# Mutating an antibody Fv against a bacterial cytosolic protein

The target is a bacterial cytosolic protein: MYDAKRCNDSCWTRFAPFEAWSIKQFLGLPEQAGIEGLKKALRFRMYARINVQSIVDEGPNAIVFQMNDCRVQSARKRQGLEDYPCKSAGLVEYRHFGETIDSRIRCECVGCPPDQHPAEWFCAWRYTIS

The starting Fv, with heavy (HC) and light (LC) chains each numbered sequentially: VH: QVQLQESGPGLVKPSQTLSLTCSFSGFSLTESGIGVGWIRQPSGKGLEWLAYIRYNDKKYYNPSLKSRLTISKDTSKNQVSLKITSVTAADTAVYFCARVQDGVLNYWGQGTLVTVSS VL: DIQMTQSTSSLSASVGDRVTITCRASQRINKFLAWYQQKPGKAVKLLIYYASTLQSGVPSRFSGSGSGTDYTLTISSLQQEDFATYFCQQVLKIPRTFGQGTKLEIK

Modelled complex:
């Protein structure tokens, strides 16, 4: 349990920056792509083609990224499996993704399992830039 | 620049259907994650959450009133409508519409008074 | 339904005072809480969302805190324009219930 969680967090640290960097090159984003660059990049994540997601603007300097439906968790539930505790991995993944798009971007978890969440989404992450 | 304005009949007789319209500008119900909701406030009392409709037409109703409430949208007109059937004096209130973002009501209309009286 | 309780219905304070308004949920709401200001003759205004995040354009003298079931709105130095009724609202579960309100009267 302890070692598996630590290893998983380490793996996400390496994957998220690589995915974000690859998307930046594909889209031709500048080094400091800002919130607008982040919005474009989030649409090209591997999971964007699998899950239902939305991005809500909170003004020019902030967005909330929402995972409205997660196929992986739904499939596990149909098989009678316990939910995977996504929060620790998500904190690593979404923070590093944002920072790779633009190092000024900060990420906050609005909610993610095992936390309770509103009916509108499965997990949600706030990105801000100062 | 976001603005919402409620319109309604002012006076409705008991047992009739109350129809309200929210007209808004400065945003569209095509924007991801956005919705419009309805709240009411009886005179000198607190706020009661009624219903909301999201950009993707998903609808949420207060369960205590669900059998009497119908919410709908007309995206091309930037309007959201609420109907309340079989009204009584308990439905007398100021009715507000509001833009919903992340579950919160970040912009409100001025409200419109509806009185249910025979 | 989640009950939202604002134990103080009316509160009097002087300009410059630090004012705290409390809100308690009947079950844990995980910071899915907003604070609103209602002034006579004006549209209701969002002040705080997600328990502590200040809405754009709201003066920095307003702040929010809390977790679990207990939440507070603080005005660090009360101004004349802060005369209003303040409502909390939980936004975790349907129906998204409000507290009954706290009327702030300025002496």
């Amino acid at each position: 349990m302890y070692d598996a969680k630590r290893c998983n967090d380490s793996c996400w640290t390496r994957f998220a920056p690589f995915e974000a960097w690859s998307i930046k090159q594909f889209l031709g984003l500048p080094e400091q792509a800002g919130i607008e660059g982040l919005k474009k990049a989030l649409r090209f994540r591997m999971y964007a083609r699998i899950n239902v997601q939305s991005i809500v603007d909170e003004g020019p300097n902030a967005i909330v990224f929402q995972m409205n439906d997660c196929r992986v968790q739904s499939a596990r539930k149909r098989q009678g499996l316990e939910d995977y505790p996504c929060k620790s991995a998500g904190l690593v993944e979404y923070r590093h993704f944002g920072e790779t798009i633009d190092s000024r971007i900060r990420c906050e978890c609005v909610g993610c399992p095992p936390d309770q969440h509103p009916a509108e989404w499965f997990c949600a992450w706030r990105y801000t830039i100062s | 620049q976001v603005q919402l304005q409620e319109s309604g009949p002012g006076l409705v007789k008991p047992s009739q259907t109350l129809s309200l319209t929210c007209s808004f500008s400065g945003f569209s119900l095509t924007e991801s994650g956005i919705g419009v909701g309805w709240i009411r406030q009886p005179s000198g009392k607190g706020l009661e959450w009624l219903a909301y409709i999201r950009y993707n037409d998903k609808k949420y109703y207060n369960p205590s009133l669900k059998s009497r409430l119908t919410i709908s949208k007309d995206t091309s007109k930037n309007q959201v409508s609420l109907k309340i059937t079989s009204v009584t004096a308990a439905d007398t209130a100021v009715y507000f519409c509001a833009r919903v973002q992340d579950g919160v009501l970040n912009y409100w209309g001025q409200g419109t008074l509806v009185t249910v009286s025979s | 339904d989640i009950q939202m309780t604002q134990s103080t219905s009316s509160l009097s304070a002087s300009v410059g005072d630090r004012v705290t308004i409390t809100c308690r949920a009947s079950q844990r709401i995980n910071k899915f809480l907003a604070w609103y200001q209602q002034k006579p003759g004006k549209a209701v205004k969002l002040l705080i969302y997600y328990a502590s995040t200040l809405q754009s354009g709201v003066p920095s003298r307003f702040s929010g805190s809390g977790s679990g079931t207990d939440y507070t709105l603080t005005i660090s130095s009360l101004q004349q324009e802060d005369f209003a009724t303040y409502f909390c609202q939980q936004v975790l579960k349907i129906p998204r219930t409000f507290g009954q309100g706290t009327k702030l009267e300025i002496k």

All structures and outcomes here are computed, so each verdict reflects a prediction rather than a measured affinity.

## Step 1: HC Y52->F and R54->G

HC Y52 hydrogen-bonds to target E120, and both it and HC R54 lie against that glutamate. Replacing the pair is predicted to destabilize the complex, so the starting design remains the parent. The mutant cannot be placed reliably on the target. Removing a hydroxyl and a positive charge together may leave E120 short of partners.

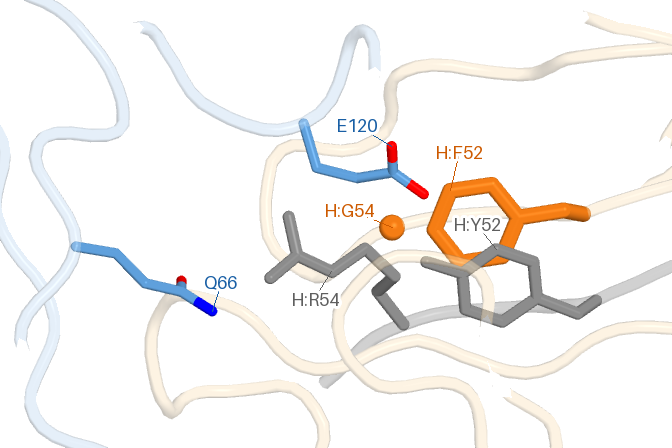
HC Y52->F and R54->G near target Q66 and E120, with old side chains gray, new ones orange and target residues blue. Throughout, dashed lines are the polar contacts of just the one model drawn; the description keeps to bonds found in a majority of the models.

## Step 2: HC D102->L

HC D102, in CDR-H3, hydrogen-bonds to target Q66 and sits near target E58, another negative charge. With leucine, computed binding goes up, and this design becomes the parent.

L102 nestles against target V56, E58 and V64, while HC S32 and Y55 gain hydrogen bonds to target S54. The mutation probably relieves charge repulsion while giving the two strand valines a nonpolar partner.

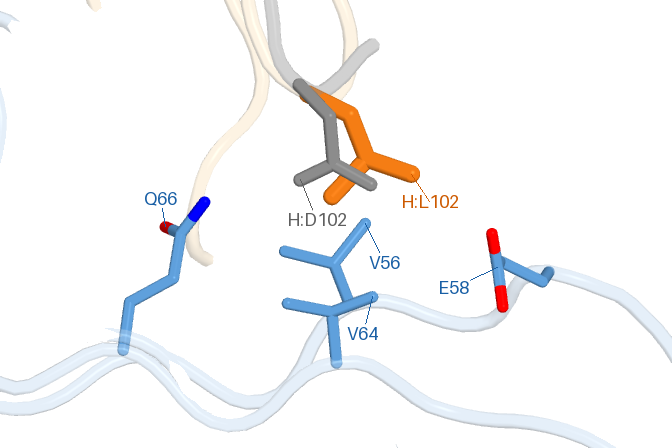
HC D102->L beside target V56, E58, V64 and Q66.

## Step 3: LC N30->I and L92->F

LC N30 hydrogen-bonds to the backbone of target Q116, and LC L92 rests on target Q116, H117 and P118. The pair is predicted to be tolerated, without a gain, and the parent stays.

F92 covers the same loop residues, while I30 only grazes Q116. HC R54 gains a hydrogen bond to target Q66 and HC Y60 meets target A119, but HC S32 loses its bond to target S54. Phenylalanine seems to do much the same job as leucine here.

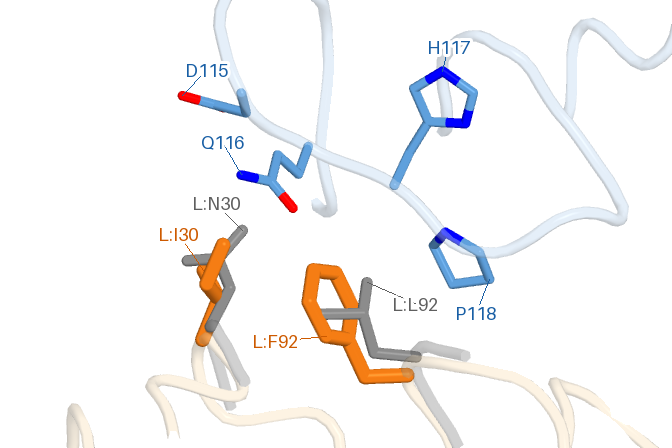
LC L92->F and N30->I along target D115, Q116, H117 and P118.

## Step 4: HC Y55->G

HC Y55, in CDR-H2, hydrogen-bonds to target S54. Removing its side chain leaves computed binding about level, and the mutation is not kept. Glycine makes no lasting contact, which suggests that the tyrosine's bond adds little, perhaps because water serves the serine equally well.

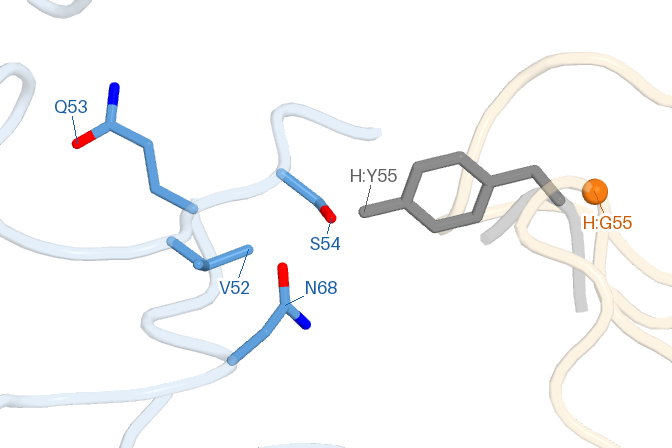
HC Y55->G near target Q53, S54 and N68.

## Step 5: HC Y55->Q and G103->Y

HC Y55 again starts out bonded to target S54, whereas HC G103 has no consistent partner. This design comes out behind in the prediction and is dropped.

Q55 makes no stable contact. Y103 reaches target W121, but HC Q101 loses its bond to the target D57 backbone and LC L92 leaves target P118. Since Y55 was dispensable in step 4, the rigid new ring may be displacing its neighbors, though it is not tested alone.

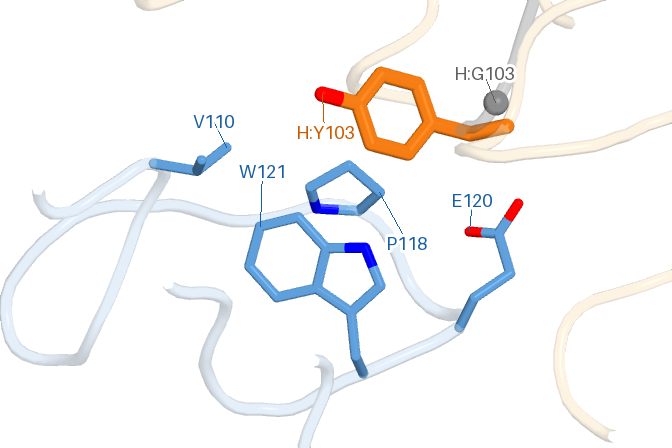
HC G103->Y among target V110, P118, E120 and W121.

## Step 6: HC R54->Y

HC R54 lies against target E120 and hydrogen-bonds to its backbone. Tyrosine is predicted to be harmless but no improvement, so the parent stands.

Y54 also touches and hydrogen-bonds to E120, while HC Y52 loses its hold on that residue and HC S32 its bond to target S54. One tyrosine apparently substitutes for the other.

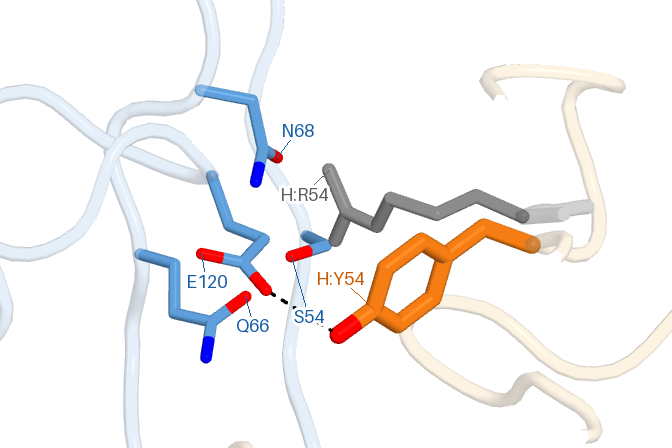
HC R54->Y near target Q66, N68 and E120.

## Step 7: HC G33->K and L102->K

HC G33 brushes target S54 and V56, and HC L102 sits on target V56, E58 and V64. Computed binding goes down sharply, and neither lysine is kept.

No dependable bound structure emerges. Although target E58 offers an opposite charge, burying lysine beside valines is probably costly, and HC position 33 may lack room for a long side chain.

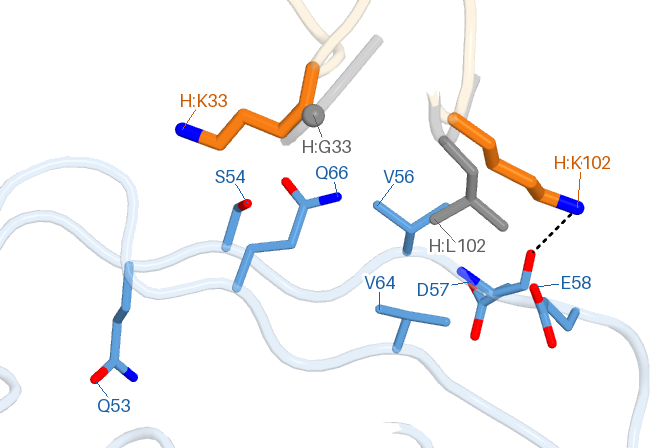
HC L102->K and G33->K with target S54, V56, E58 and V64.

## Step 8: HC R54->N, Q101->I and N106->G; LC K93->L

HC R54 contacts target E120, and HC Q101 lies on target V56 while bonding to the D57 backbone. HC N106 has no regular contact, and LC K93 skims target Q116. The combination is predicted to be very damaging and is discarded.

I101 keeps the V56 contact, but its side chain cannot hydrogen-bond. N54 hardly reaches E120, L93 has no partner, and HC L102 shifts from target V56 and E58 to Q66 and W121. Losing the backbone bond, or loosening the loop with glycine, may let CDR-H3 slip.

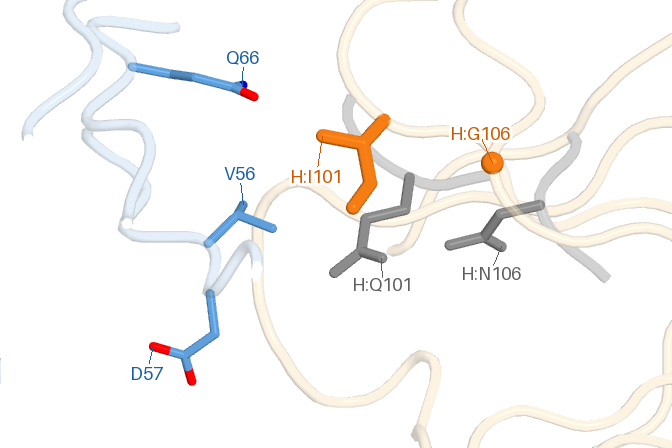
HC Q101->I and N106->G with target V56, D57 and Q66.

## Step 9: HC R54->N and Q101->N

In the parent, HC R54 engages target E120, and HC Q101 engages target V56 and D57. The two asparagines come out even in the prediction and are not adopted.

N101 keeps the D57 backbone bond without the V56 contact. N54 disengages, and both HC bonds to target S54 disappear. R54->N is therefore unlikely to explain step 8 alone, and the backbone bond looks like the useful feature at position 101.

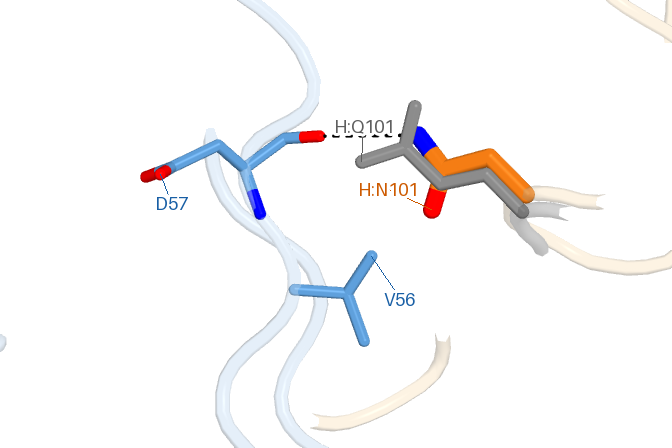
HC Q101->N beside target V56 and D57.

## Step 10: HC R54->K and Y55->F; LC R28->G and F32->A

HC R54 and Y55 bond to target E120 and S54, respectively. LC R28 grazes target Q116, and LC F32 presses against target V110, P118 and W121. This set is predicted to destabilize the complex severely, leaving the parent in place.

The modelled complex is too uncertain to read. Stripping the F32 ring from a hydrophobic patch is a plausible cause, but the other mutations could contribute.

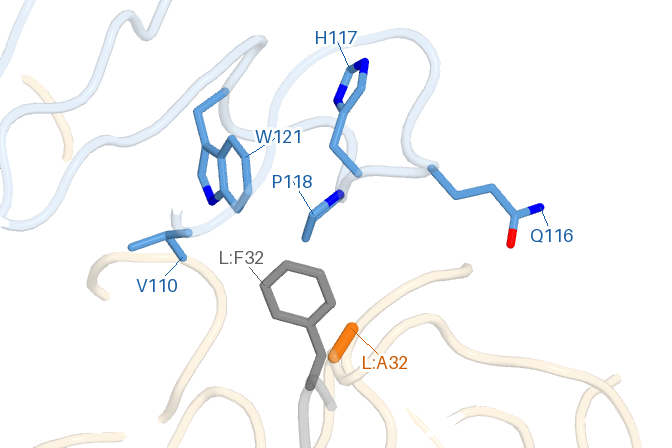
LC F32->A with target V110, P118 and W121.

## Step 11: LC F32->M

Here LC F32, the CDR-L1 partner of target V110, P118 and W121, changes alone. Methionine is predicted to be tolerated, though it does not displace the parent.

M32 retains V110 and W121, while its P118 contact and the HC bonds to target S54 lapse. Nonpolar bulk seems to suffice without an aromatic ring.

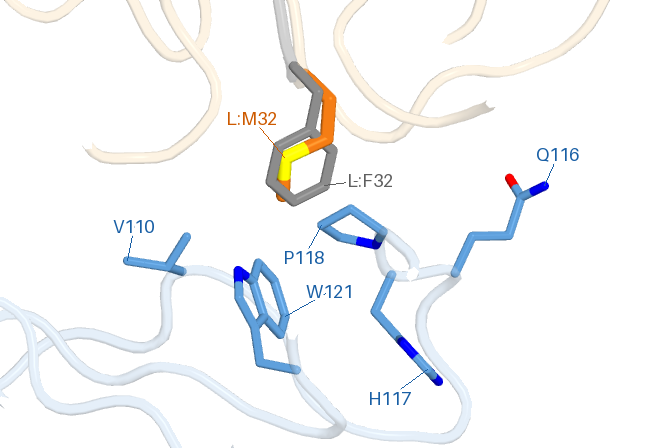
LC F32->M with target V110, P118 and W121.

## Step 12: HC R54->N and L102->I; LC F32->Y and K93->R

HC R54 meets target E120, and HC L102 covers target V56, E58 and V64. LC F32 occupies the hydrophobic patch, and LC K93 brushes target Q116. The mutant comes out far behind in the prediction and is set aside.

I102 holds only V56, N54 disengages, R93 stays marginal, and the HC bonds to target S54 vanish. Y32 bonds to the target V110 and Q116 backbones and lies on H117, P118 and W121. Isoleucine's branching may fit poorly, or the new hydroxyl may shift the light chain; these effects cannot be separated.

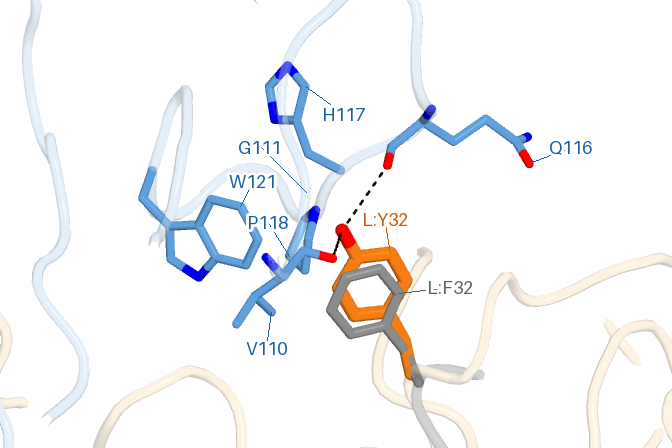
LC F32->Y among target V110, Q116, H117, P118 and W121.

## Step 13: HC S32->E and LC K31->I

HC S32, in CDR-H1, hydrogen-bonds to target S54, while LC K31 has no persistent contact. The pair is predicted to be advantageous, giving a new parent.

E32 forms a salt bridge with target R43, rests on S54 and bonds to the I55 backbone. I31 meets target V110, and LC T53 gains a bond to target R126, although HC Y55 loses its own to S54. Charge pairing and added nonpolar contact may both contribute.

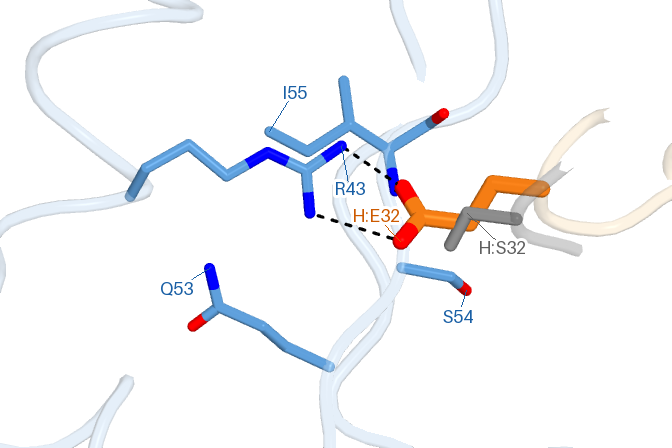
HC S32->E near target R43, S54 and I55.

## Step 14: HC R54->K, N56->D and G103->L; LC N30->D

HC R54 lies on target E120, which HC G103 only skims. HC N56 has no firm contact, and LC N30 grazes target D115 and Q116. Together the mutations are predicted to be helpful, and all are carried forward.

K54 stays on E120, L103 settles against target P118 and E120, and D56 remains unengaged. D30 and the LC R28 backbone both bond to target Q116. HC E32 now packs against target I55, and HC Y60 against E120. Fuller coverage of the target loop is the likely benefit, though no single mutation can be credited.

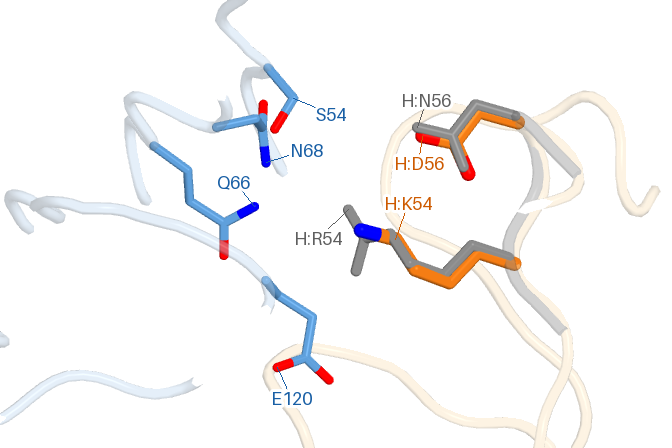
HC R54->K and N56->D near target S54, Q66, N68 and E120.

## Step 15: HC E32->F and Y55->H; LC R28->K and L92->Q

HC E32 engages target R43, S54 and I55, and HC Y55 brushes S54. The LC R28 backbone bonds to target Q116, while LC L92 spans target Q116 to P118. The set is predicted to be very harmful, and the parent is retained.

F32 keeps only S54, Q92 keeps only Q116, and H55 and K28 disengage. HC Y52 and K54 stop packing against target E120, as does HC Q101 against V56. New LC contacts with target V110, R126 and Q116 apparently cannot offset the lost salt bridge and packing.

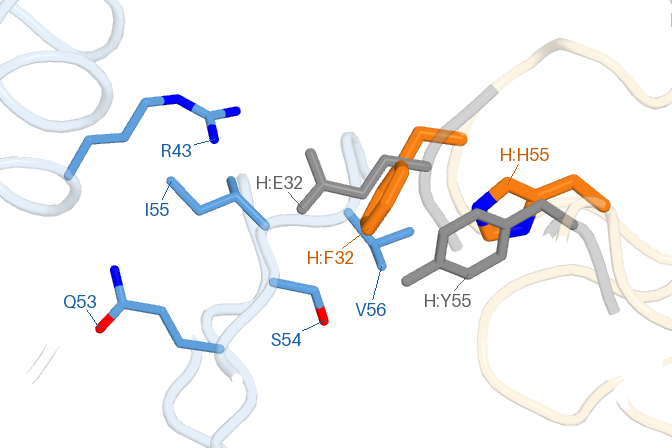
HC E32->F and Y55->H near target R43, S54 and I55.

## The resulting design and what the target wants

The best design comes from step 14 and is far ahead of the start in the prediction. It carries HC S32->E, R54->K, N56->D, D102->L and G103->L, plus LC N30->D and K31->I.

Its sequence: VH: QVQLQESGPGLVKPSQTLSLTCSFSGFSLTEEGIGVGWIRQPSGKGLEWLAYIKYDDKKYYNPSLKSRLTISKDTSKNQVSLKITSVTAADTAVYFCARVQLLVLNYWGQGTLVTVSS VL: DIQMTQSTSSLSASVGDRVTITCRASQRIDIFLAWYQQKPGKAVKLLIYYASTLQSGVPSRFSGSGSGTDYTLTISSLQQEDFATYFCQQVLKIPRTFGQGTKLEIK

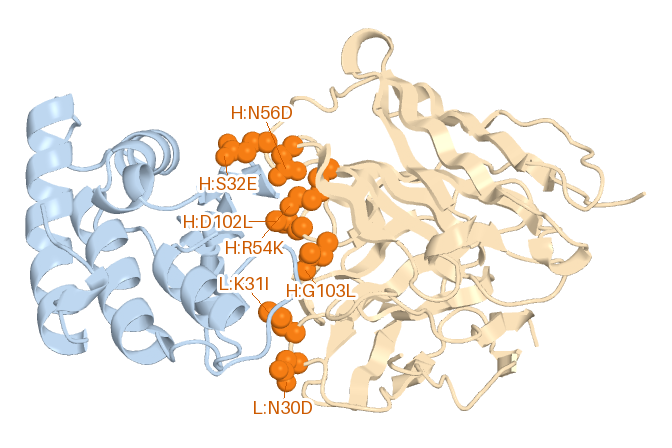
The whole final complex, with the target pale blue, the binder pale orange and side chains that differ from the start as orange spheres.

Along the target's strands, the predictions favor leucine at HC 102 against V56 and V64, the only gain traced to a single mutation. They also favor an amide at HC 101 for the target D57 backbone, and glutamate at HC 32 for target R43 and I55.

Around the target loop from Q116 to W121, they favor sizeable nonpolar side chains at LC 32 and 92, and probably leucine at HC 103. Target E120 keeps HC Y52 and LC R96 as polar partners, while HC 54 and 55 accept varied residues.

The predictions argue against charge at HC 102. With less certainty, because these mutations came in groups, they also disfavor isoleucine at HC 101 or 102, lysine at HC 33, tyrosine at HC 103, phenylalanine at HC 32, alanine or tyrosine at LC 32, glutamine at LC 92, and removing the polar groups of HC 52 and 54 together.